User: How can a nanobody grip a site where greasy and charged side chains lie close together? The target is a DUF4177 domain-containing protein from Streptomyces, possibly just one domain of it.

Target sequence: MSGQGQWEYRFASLVVDAGDWDMQVNDMLAAWGAQGWEPVNHTALADREGFPVHFTFLFRHHVA

Starting nanobody: QVQLVESGGGVVQPGRSLRLSCAASGSLFTMYKIGWYRQAPGKQRELVASIYVRGGKINYADSVKGRFTISRDNSKNTMYLQMNSLKPEDTAVYYCYAKVLILYDDMYSYFIDYWGQGTQVTVSS

Backbone model:
Amino acid sequence: MSGQGQWEYRFASLVVDAGDWDMQVNDMLAAWGAQGWEPVNHTALADREGFPVHFTFLFRHHVA
Amino acid sequence: QVQLVESGGGVVQPGRSLRLSCAASGSLFTMYKIGWYRQAPGKQRELVASIYVRGGKINYADSVKGRFTISRDNSKNTMYLQMNSLKPEDTAVYYCYAKVLILYDDMYSYFIDYWGQGTQVTVSS
């Protein structure tokens, strides 16, 4: 029986192409989610034009 | 490692059709985008058609819209390019392309581009 409430945490980062950064991030989130990981928070760094080019996520999942 | 193998190229007369195939081999990859690029002599490689695998959004170069159709059979890891109403300006080496998300259990994920060896399409009288 679970009920211990344990979490495993991981950072993941992704450098993205400015032209489709949103779709690339969404694919990363889906890939991690398929393995049971949910995002906790993220940071995004932008280039000089203000487009996001680097994301860092903290992911977690329940230890079953 | 993803390997991409094209087939179906050849020499055809203007107005005729060809169908290119790209068989993908690979194991534990999440594909992000698949498609076809082409490169004519003395020109830069250009996008012809692509599919964003998630959600199925399809893009075509303006020069091929209405003439070319990209499709896929995921059960066979194969995609196709149906090229109708071929013109001399379609003459090029056509490359199968995949952009794949690589997941590590470590600190980062990244995208890698994979290319096929290319197949020649020549449209001439």

Model: It has to cover the nonpolar patches while giving nearby charges a partner or access to water. The target offers a helix bearing Met23, Met28, Ala31, Trp32 and the acidic Asp27, a strand around Ser13 and Leu14, and a loop with Asp17 and Asp20. All structures and binding outcomes here are predictions from modeled complexes, not measurements. Numbering runs sequentially along each chain, with no antibody scheme.

User: Each edit goes into the parent, the best nanobody so far. What does Val53→Ile do?

Model: It is predicted to improve binding, and Ile53 is carried forward. Neither side chain makes a lasting contact with the target from this CDR2 position, so the contacts do not explain the gain.

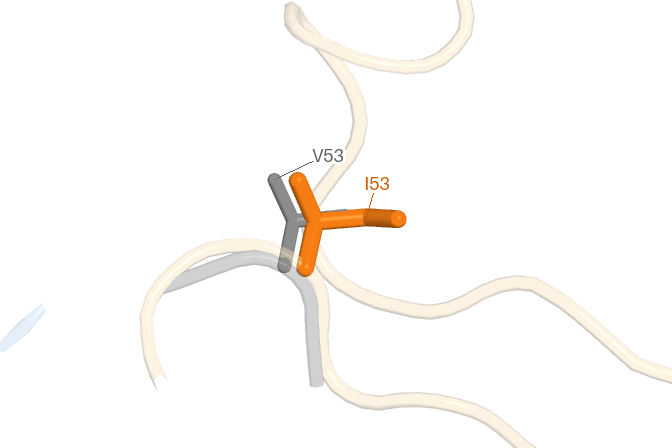
Val53→Ile, with no target residue near enough to draw; close-ups show old side chains in gray, new ones in orange and target residues in blue. Only one of the repeated predictions is pictured each time, with dashes for its possible hydrogen bonds; the text counts only contacts that most of the models share.

User: What about Tyr104→Pro?

Model: The calculation strongly disfavors it, so the parent stays. Tyr104 in CDR3 rests against the target's Trp32, whereas the proline design has no reliable pose. Losing the aromatic contact or restricting the backbone could be responsible.

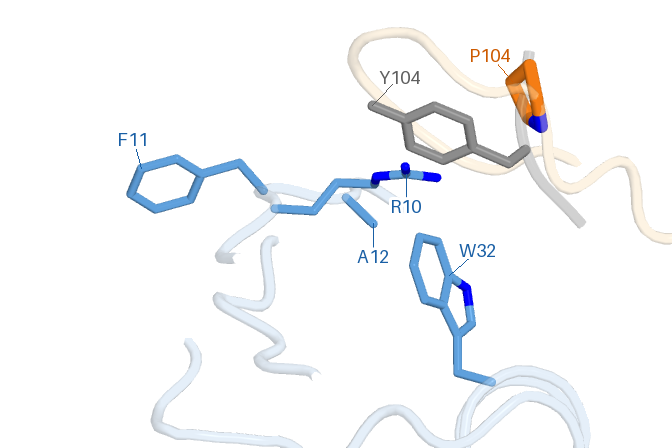
Tyr104→Pro beside target Arg10, Phe11, Ala12 and Trp32.

User: And Arg54→Tyr + Leu103→Trp + Tyr104→Ser + Ser109→Glu?

Model: The predicted effect is strongly negative, and the set is dropped. In the parent, Arg54 forms a salt bridge with target Asp27, while Leu103 and Tyr104 cover target Trp32. Ser109 hydrogen-bonds to that tryptophan and pairs its backbone with target Ser13. The new complex is too uncertain to show which change matters most.

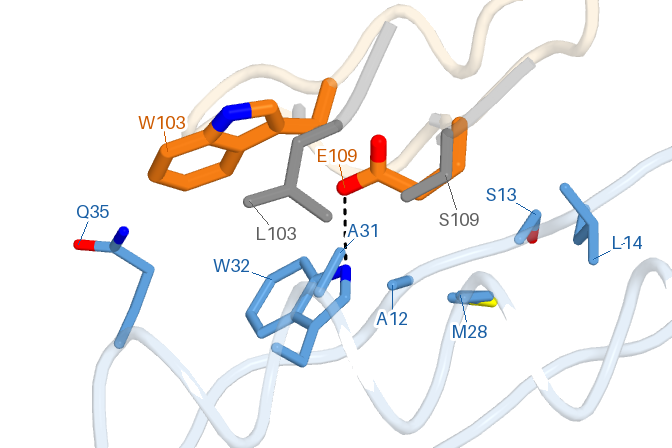
Ser109→Glu and Leu103→Trp near target Ser13, Met28, Ala31 and Trp32.

User: How does Tyr108→Glu fare?

Model: It is predicted to impair binding and is not kept. Tyr108 lies against the target's Ser13, and with glutamate no dependable pose emerges. A charge may be costly to shield from water here.

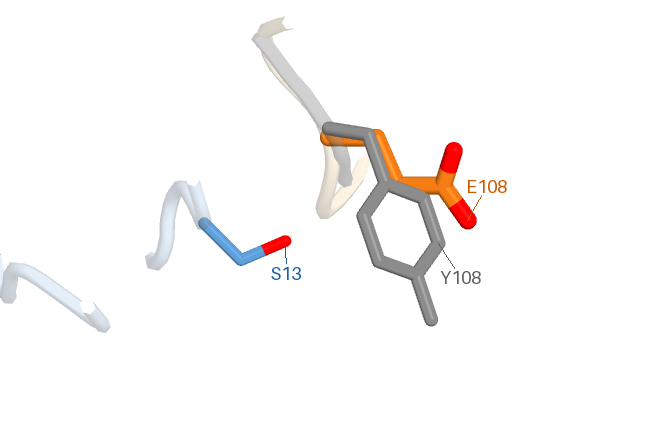
Tyr108→Glu next to target Ser13.

User: What happens with Gly55→Val + Ile112→Val?

Model: The calculation favors this pair, and both edits join the parent. Gly55 in CDR2 has no stable contact, while valine just brushes the target's Met23, perhaps adding a little nonpolar cover. Position 112 in CDR3 has no persistent contact before or after. Neither edit is tested alone, so the credit cannot be divided.

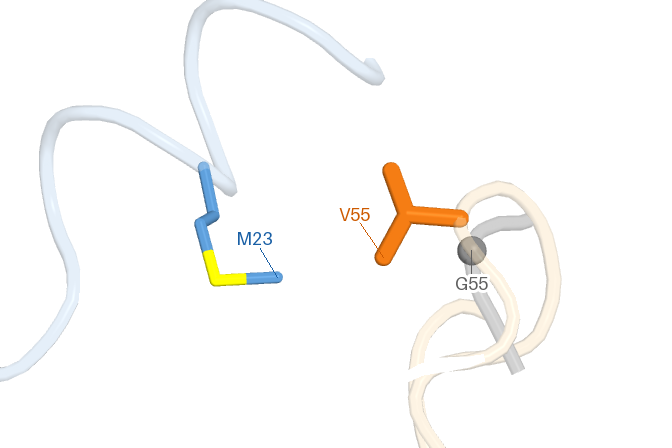
Gly55→Val beside target Met23.

User: And Tyr32→Thr?

Model: This is predicted to be harmful, so the parent keeps its tyrosine. That CDR1 side chain hydrogen-bonds to target Asp20 and stretches across Met23, Gln24 and Asp27. The shorter threonine reaches only Asp27. The binder's Tyr52 picks up a hydrogen bond to Asp20, but its Ser109 loses a backbone bond to target Val15, and the compensation apparently falls short.

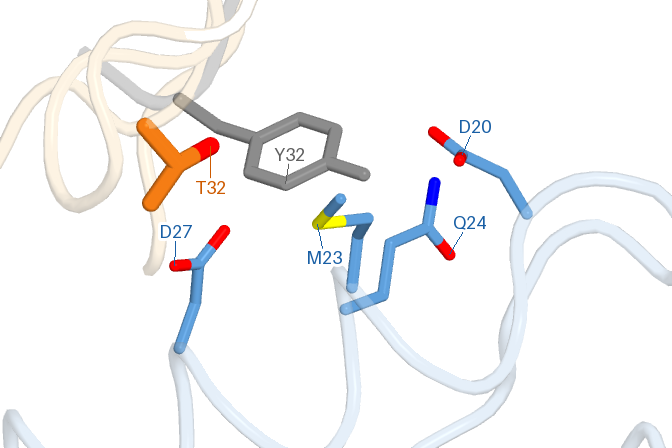
Tyr32→Thr among target Asp20, Met23, Gln24 and Asp27.

User: What about Ser109→Val + Phe111→Met?

Model: Binding is predicted to suffer badly, and the parent stands. Ser109 links its backbone to target Ser13 and Val15 and hydrogen-bonds to Trp32, while Phe111 lies on target Gln24 and Met28. The edited design cannot be placed with confidence. Valine lacks the hydroxyl and methionine the flat ring, and either loss might matter.

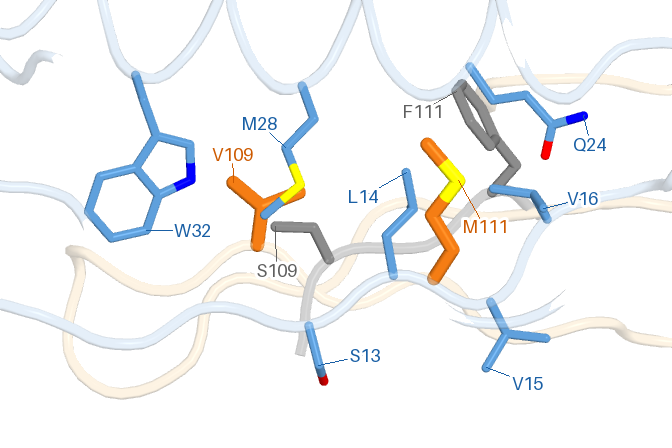
Ser109→Val and Phe111→Met near target Ser13, Val15, Gln24, Met28 and Trp32.

User: What does Tyr52→Met + Leu103→Tyr do?

Model: It is heavily disfavored by the calculation and is set aside. The parent's Tyr52 contacts target Met23, and its Leu103 sits on target Ala31 and Trp32. Both edits reshape a nonpolar contact, but without a trustworthy pose the cause stays open.

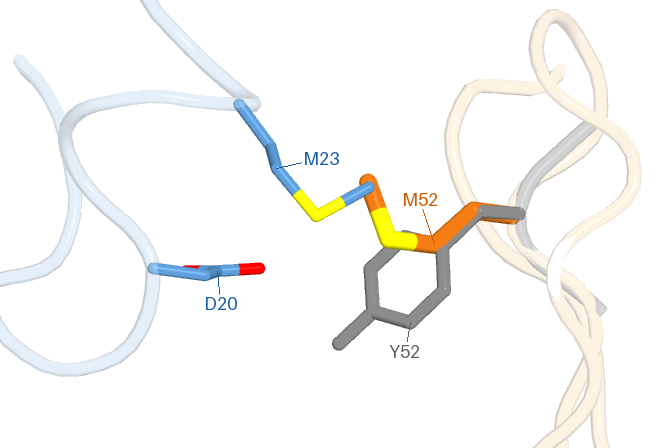
Tyr52→Met near target Asp20 and Met23, with the variant laid onto the parent's pose.

User: And Phe29→Ser + Thr30→Ile + Tyr32→Thr + Tyr108→Pro?

Model: The predicted effect is positive, and this design becomes the parent. The binder shifts on the target. Pro108 gives up tyrosine's contact with target Ser13 and settles against Ala31 and Trp32, with a backbone hydrogen bond to the latter. Its compact, nonpolar ring plausibly suits that patch.

In CDR1, position 29 still has no lasting contact, Ile30 grazes target Ala31, and Thr32 again retains only target Asp27. The binder's Lys33 now forms a salt bridge with target Asp20, and Tyr52 hydrogen-bonds to it, though Arg54 and Leu103 lose some packing. Tyr32→Thr is disfavored alone, so an edit's value can depend on its company.

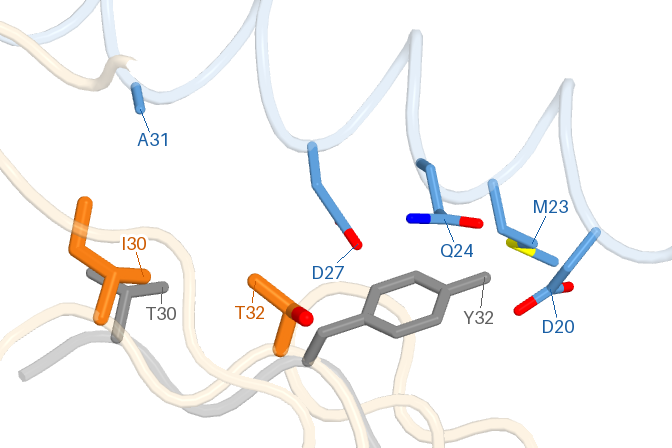
Tyr32→Thr and Thr30→Ile with target Asp20, Met23, Gln24, Asp27 and Ala31.

User: How about Arg54→Lys + Leu101→Met + Asp105→Asn + Phe111→Tyr?

Model: These are predicted to impair binding severely, and none is kept. The parent's Arg54 and Asp105 form salt bridges with target Asp27 and Arg10. Its Leu101 covers target Met28, and its Phe111 covers Leu14 and Gln24. The substitutions look conservative, yet no convincing pose remains. Asparagine gives up a charge, but its share of the loss is unknown.

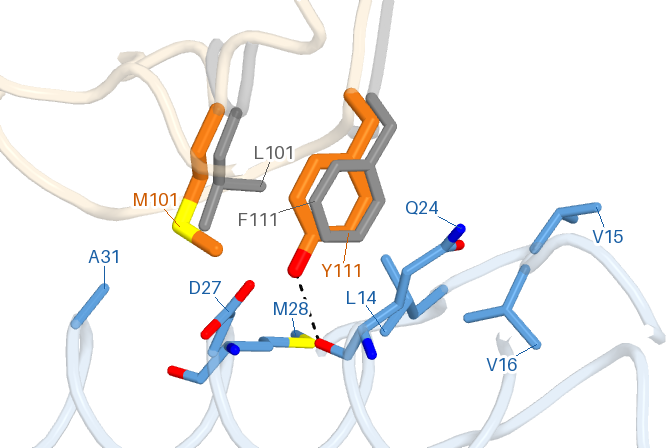
Phe111→Tyr and Leu101→Met near target Leu14, Gln24 and Met28.

User: What does Pro108→Tyr do?

Model: The reversal is predicted to be very harmful, so proline stays. Tyrosine returns to target Ser13, abandoning Ala31 and Trp32. The binder's Ser109 regains its backbone bond with Ser13, but Lys33 loses its salt bridge to target Asp20, and Asp106 its backbone hydrogen bond to target Gln35. This single edit isolates proline's importance in this parent, possibly as a brace for the loop.

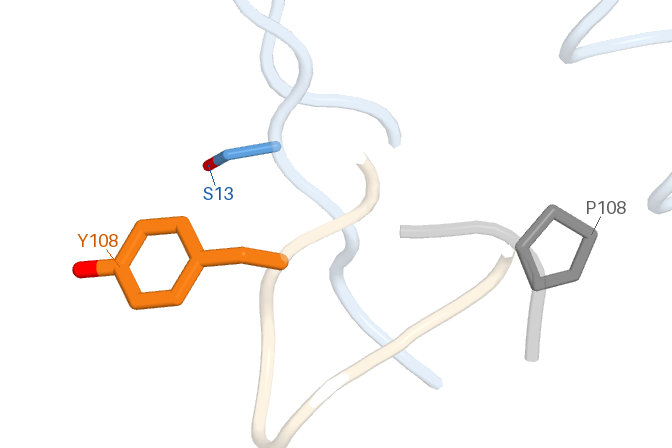
Pro108→Tyr by target Ser13, with the old binder laid onto the new pose.

User: And Pro108→Leu?

Model: The calculation disfavors it by a wide margin, leaving the parent in place. Leucine also moves to target Ser13, and the pose shifts. The binder's Leu103 takes up target Ala31 and Trp32, but Asp105 parts from target Arg10 and Asp106 from target Gln35. Nonpolar character alone seems insufficient at position 108.

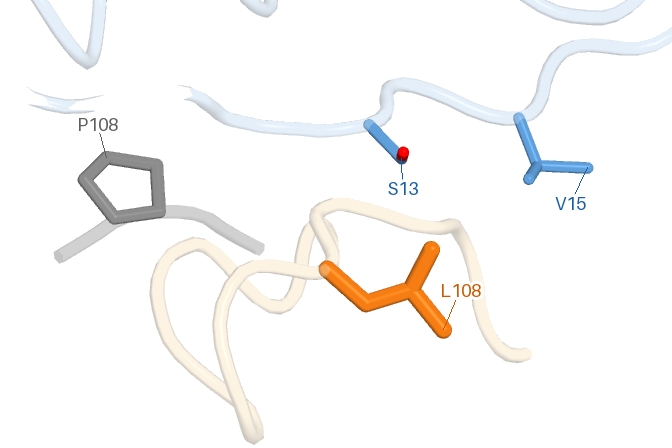
Pro108→Leu near target Ser13 and Val15, with the old binder laid onto the new pose.

User: What about Tyr52→Asp + Asp105→Phe + Pro108→Thr + Phe111→Leu?

Model: The predicted effect is sharply negative, and the edits are discarded. They replace the binder's partners for target Asp20, Arg10, Trp32 and Leu14, respectively, and leave the pose unresolved. An aspartate at position 52 might repel Asp20, but no single edit can be blamed.

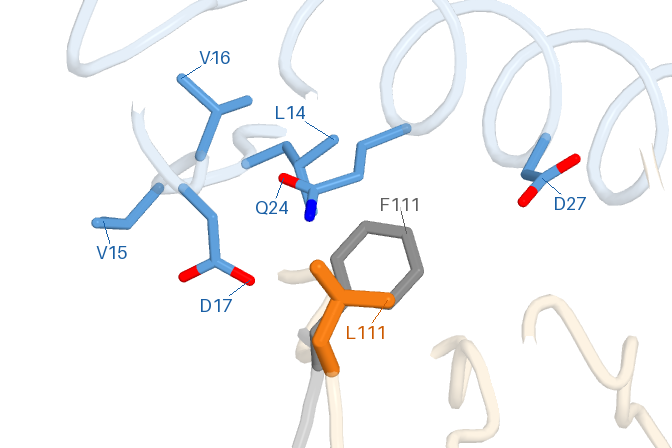
Phe111→Leu near target Leu14, Val15, Val16 and Gln24.

User: And Asp105→Glu + Pro108→Leu?

Model: This pair is predicted to impair binding and is not adopted. Glutamate keeps the charge but not the salt bridge with target Arg10, and Leu108 only skims target Trp32. The binder's Leu103 gains contact with Ala31 and Trp32, while Asp106 and Met107 let go of target Gln35. The predicted loss is smaller than with Pro108→Leu alone, so glutamate itself is not shown to be harmful.

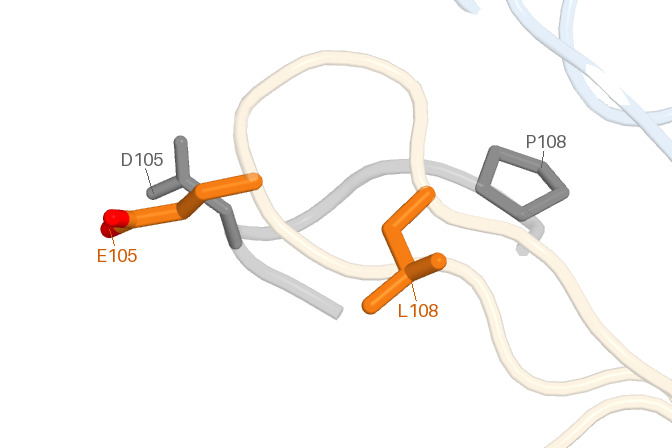
Pro108→Leu and Asp105→Glu, with the old binder laid onto the new pose and no target residue near enough to draw.

User: How does Ile30→Ala + Thr32→Leu + Tyr104→Leu + Ser109→Asp fare?

Model: It is strongly disfavored by the calculation, so the parent is unchanged. Thr32 leans on target Asp27, while Ile30, Tyr104 and Ser109 touch the target only lightly. The new design has no credible pose. Aspartate could put a charge near the target's nonpolar Leu14 and Met28, though these modest contacts do not settle the cause.

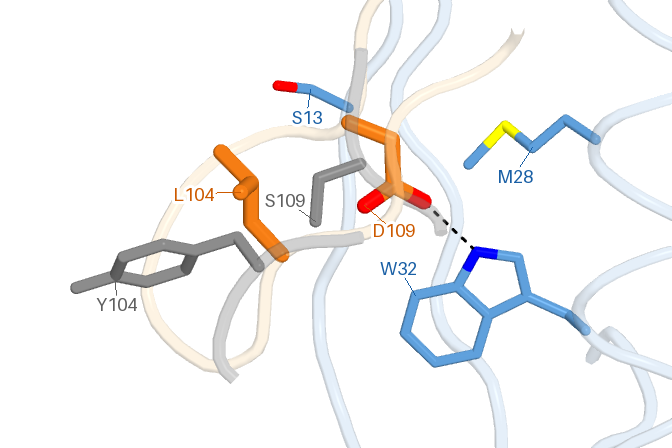
Ser109→Asp and Tyr104→Leu near target Ser13, Met28 and Trp32.

User: What about Ile30→Ala + Leu101→Tyr + Asp105→Ser + Pro108→Arg?

Model: The combination is predicted to be very harmful and is not carried forward. Tyr101 keeps leucine's contact with target Met28, extends to Ala31 and Trp32, and hydrogen-bonds to Trp32. However, Ala30, Ser105 and Arg108 make no lasting contacts, and the binder's Asp106 loses its bond to target Gln35. Losing the Arg10 salt bridge and the proline's packing probably outweighs what tyrosine adds.

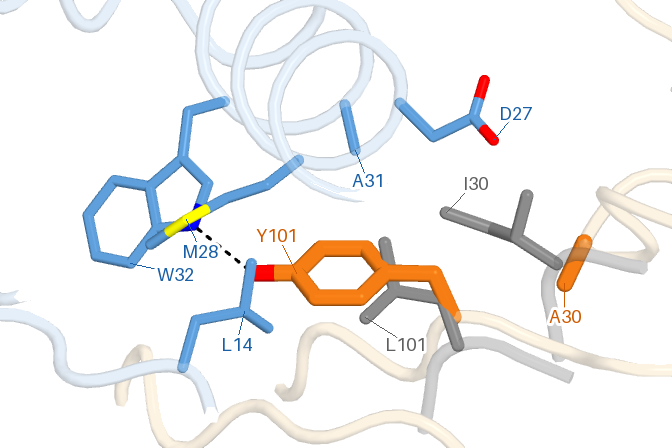
Leu101→Tyr and Ile30→Ala near target Leu14, Asp27, Met28, Ala31 and Trp32.

User: Which design is best overall?

Model: The one carrying Phe29→Ser + Thr30→Ile + Tyr32→Thr + Val53→Ile + Gly55→Val + Tyr108→Pro + Ile112→Val. It is predicted to bind far better than the start, with a confidently modeled interface.

Final nanobody: QVQLVESGGGVVQPGRSLRLSCAASGSLSIMTKIGWYRQAPGKQRELVASIYIRVGKINYADSVKGRFTISRDNSKNTMYLQMNSLKPEDTAVYYCYAKVLILYDDMPSYFVDYWGQGTQVTVSS

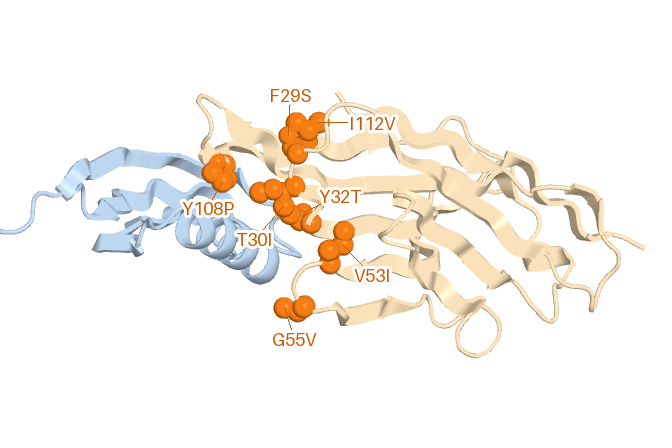
The whole final complex, with the target in pale blue, the binder in pale orange and side chains that differ from the start as orange spheres.

User: So what does this target want from a binder?

Model: The predictions favor a nonpolar center ringed by complementary charges. The clearest preference is for the binder's Pro108 against target Ala31 and Trp32. Around it, Leu101 covers target Met28, the aromatic Phe111 covers Leu14 and Gln24, and Met107 lies along Arg10, Trp32, Gln35 and Trp37. The backbone of Asp106 bonds to target Gln35.

At the rim, the favored design sets basic Lys33, Arg54 and Lys99 against target Asp20, Asp27 and Asp17, and acidic Asp105 against target Arg10. The binder's Tyr52 supplies a hydrogen bond to Asp20 and joins Val55 on target Met23. Most of these roles are inferred from contacts rather than isolated by single edits.

The calculations argue against bulky or charged residues in place of Pro108, against proline at position 104, and against shortening Tyr32 on its own. Every combination that replaces Ser109 or Phe111, or removes a salt-bridging charge, is also disfavored, although the individual causes remain uncertain.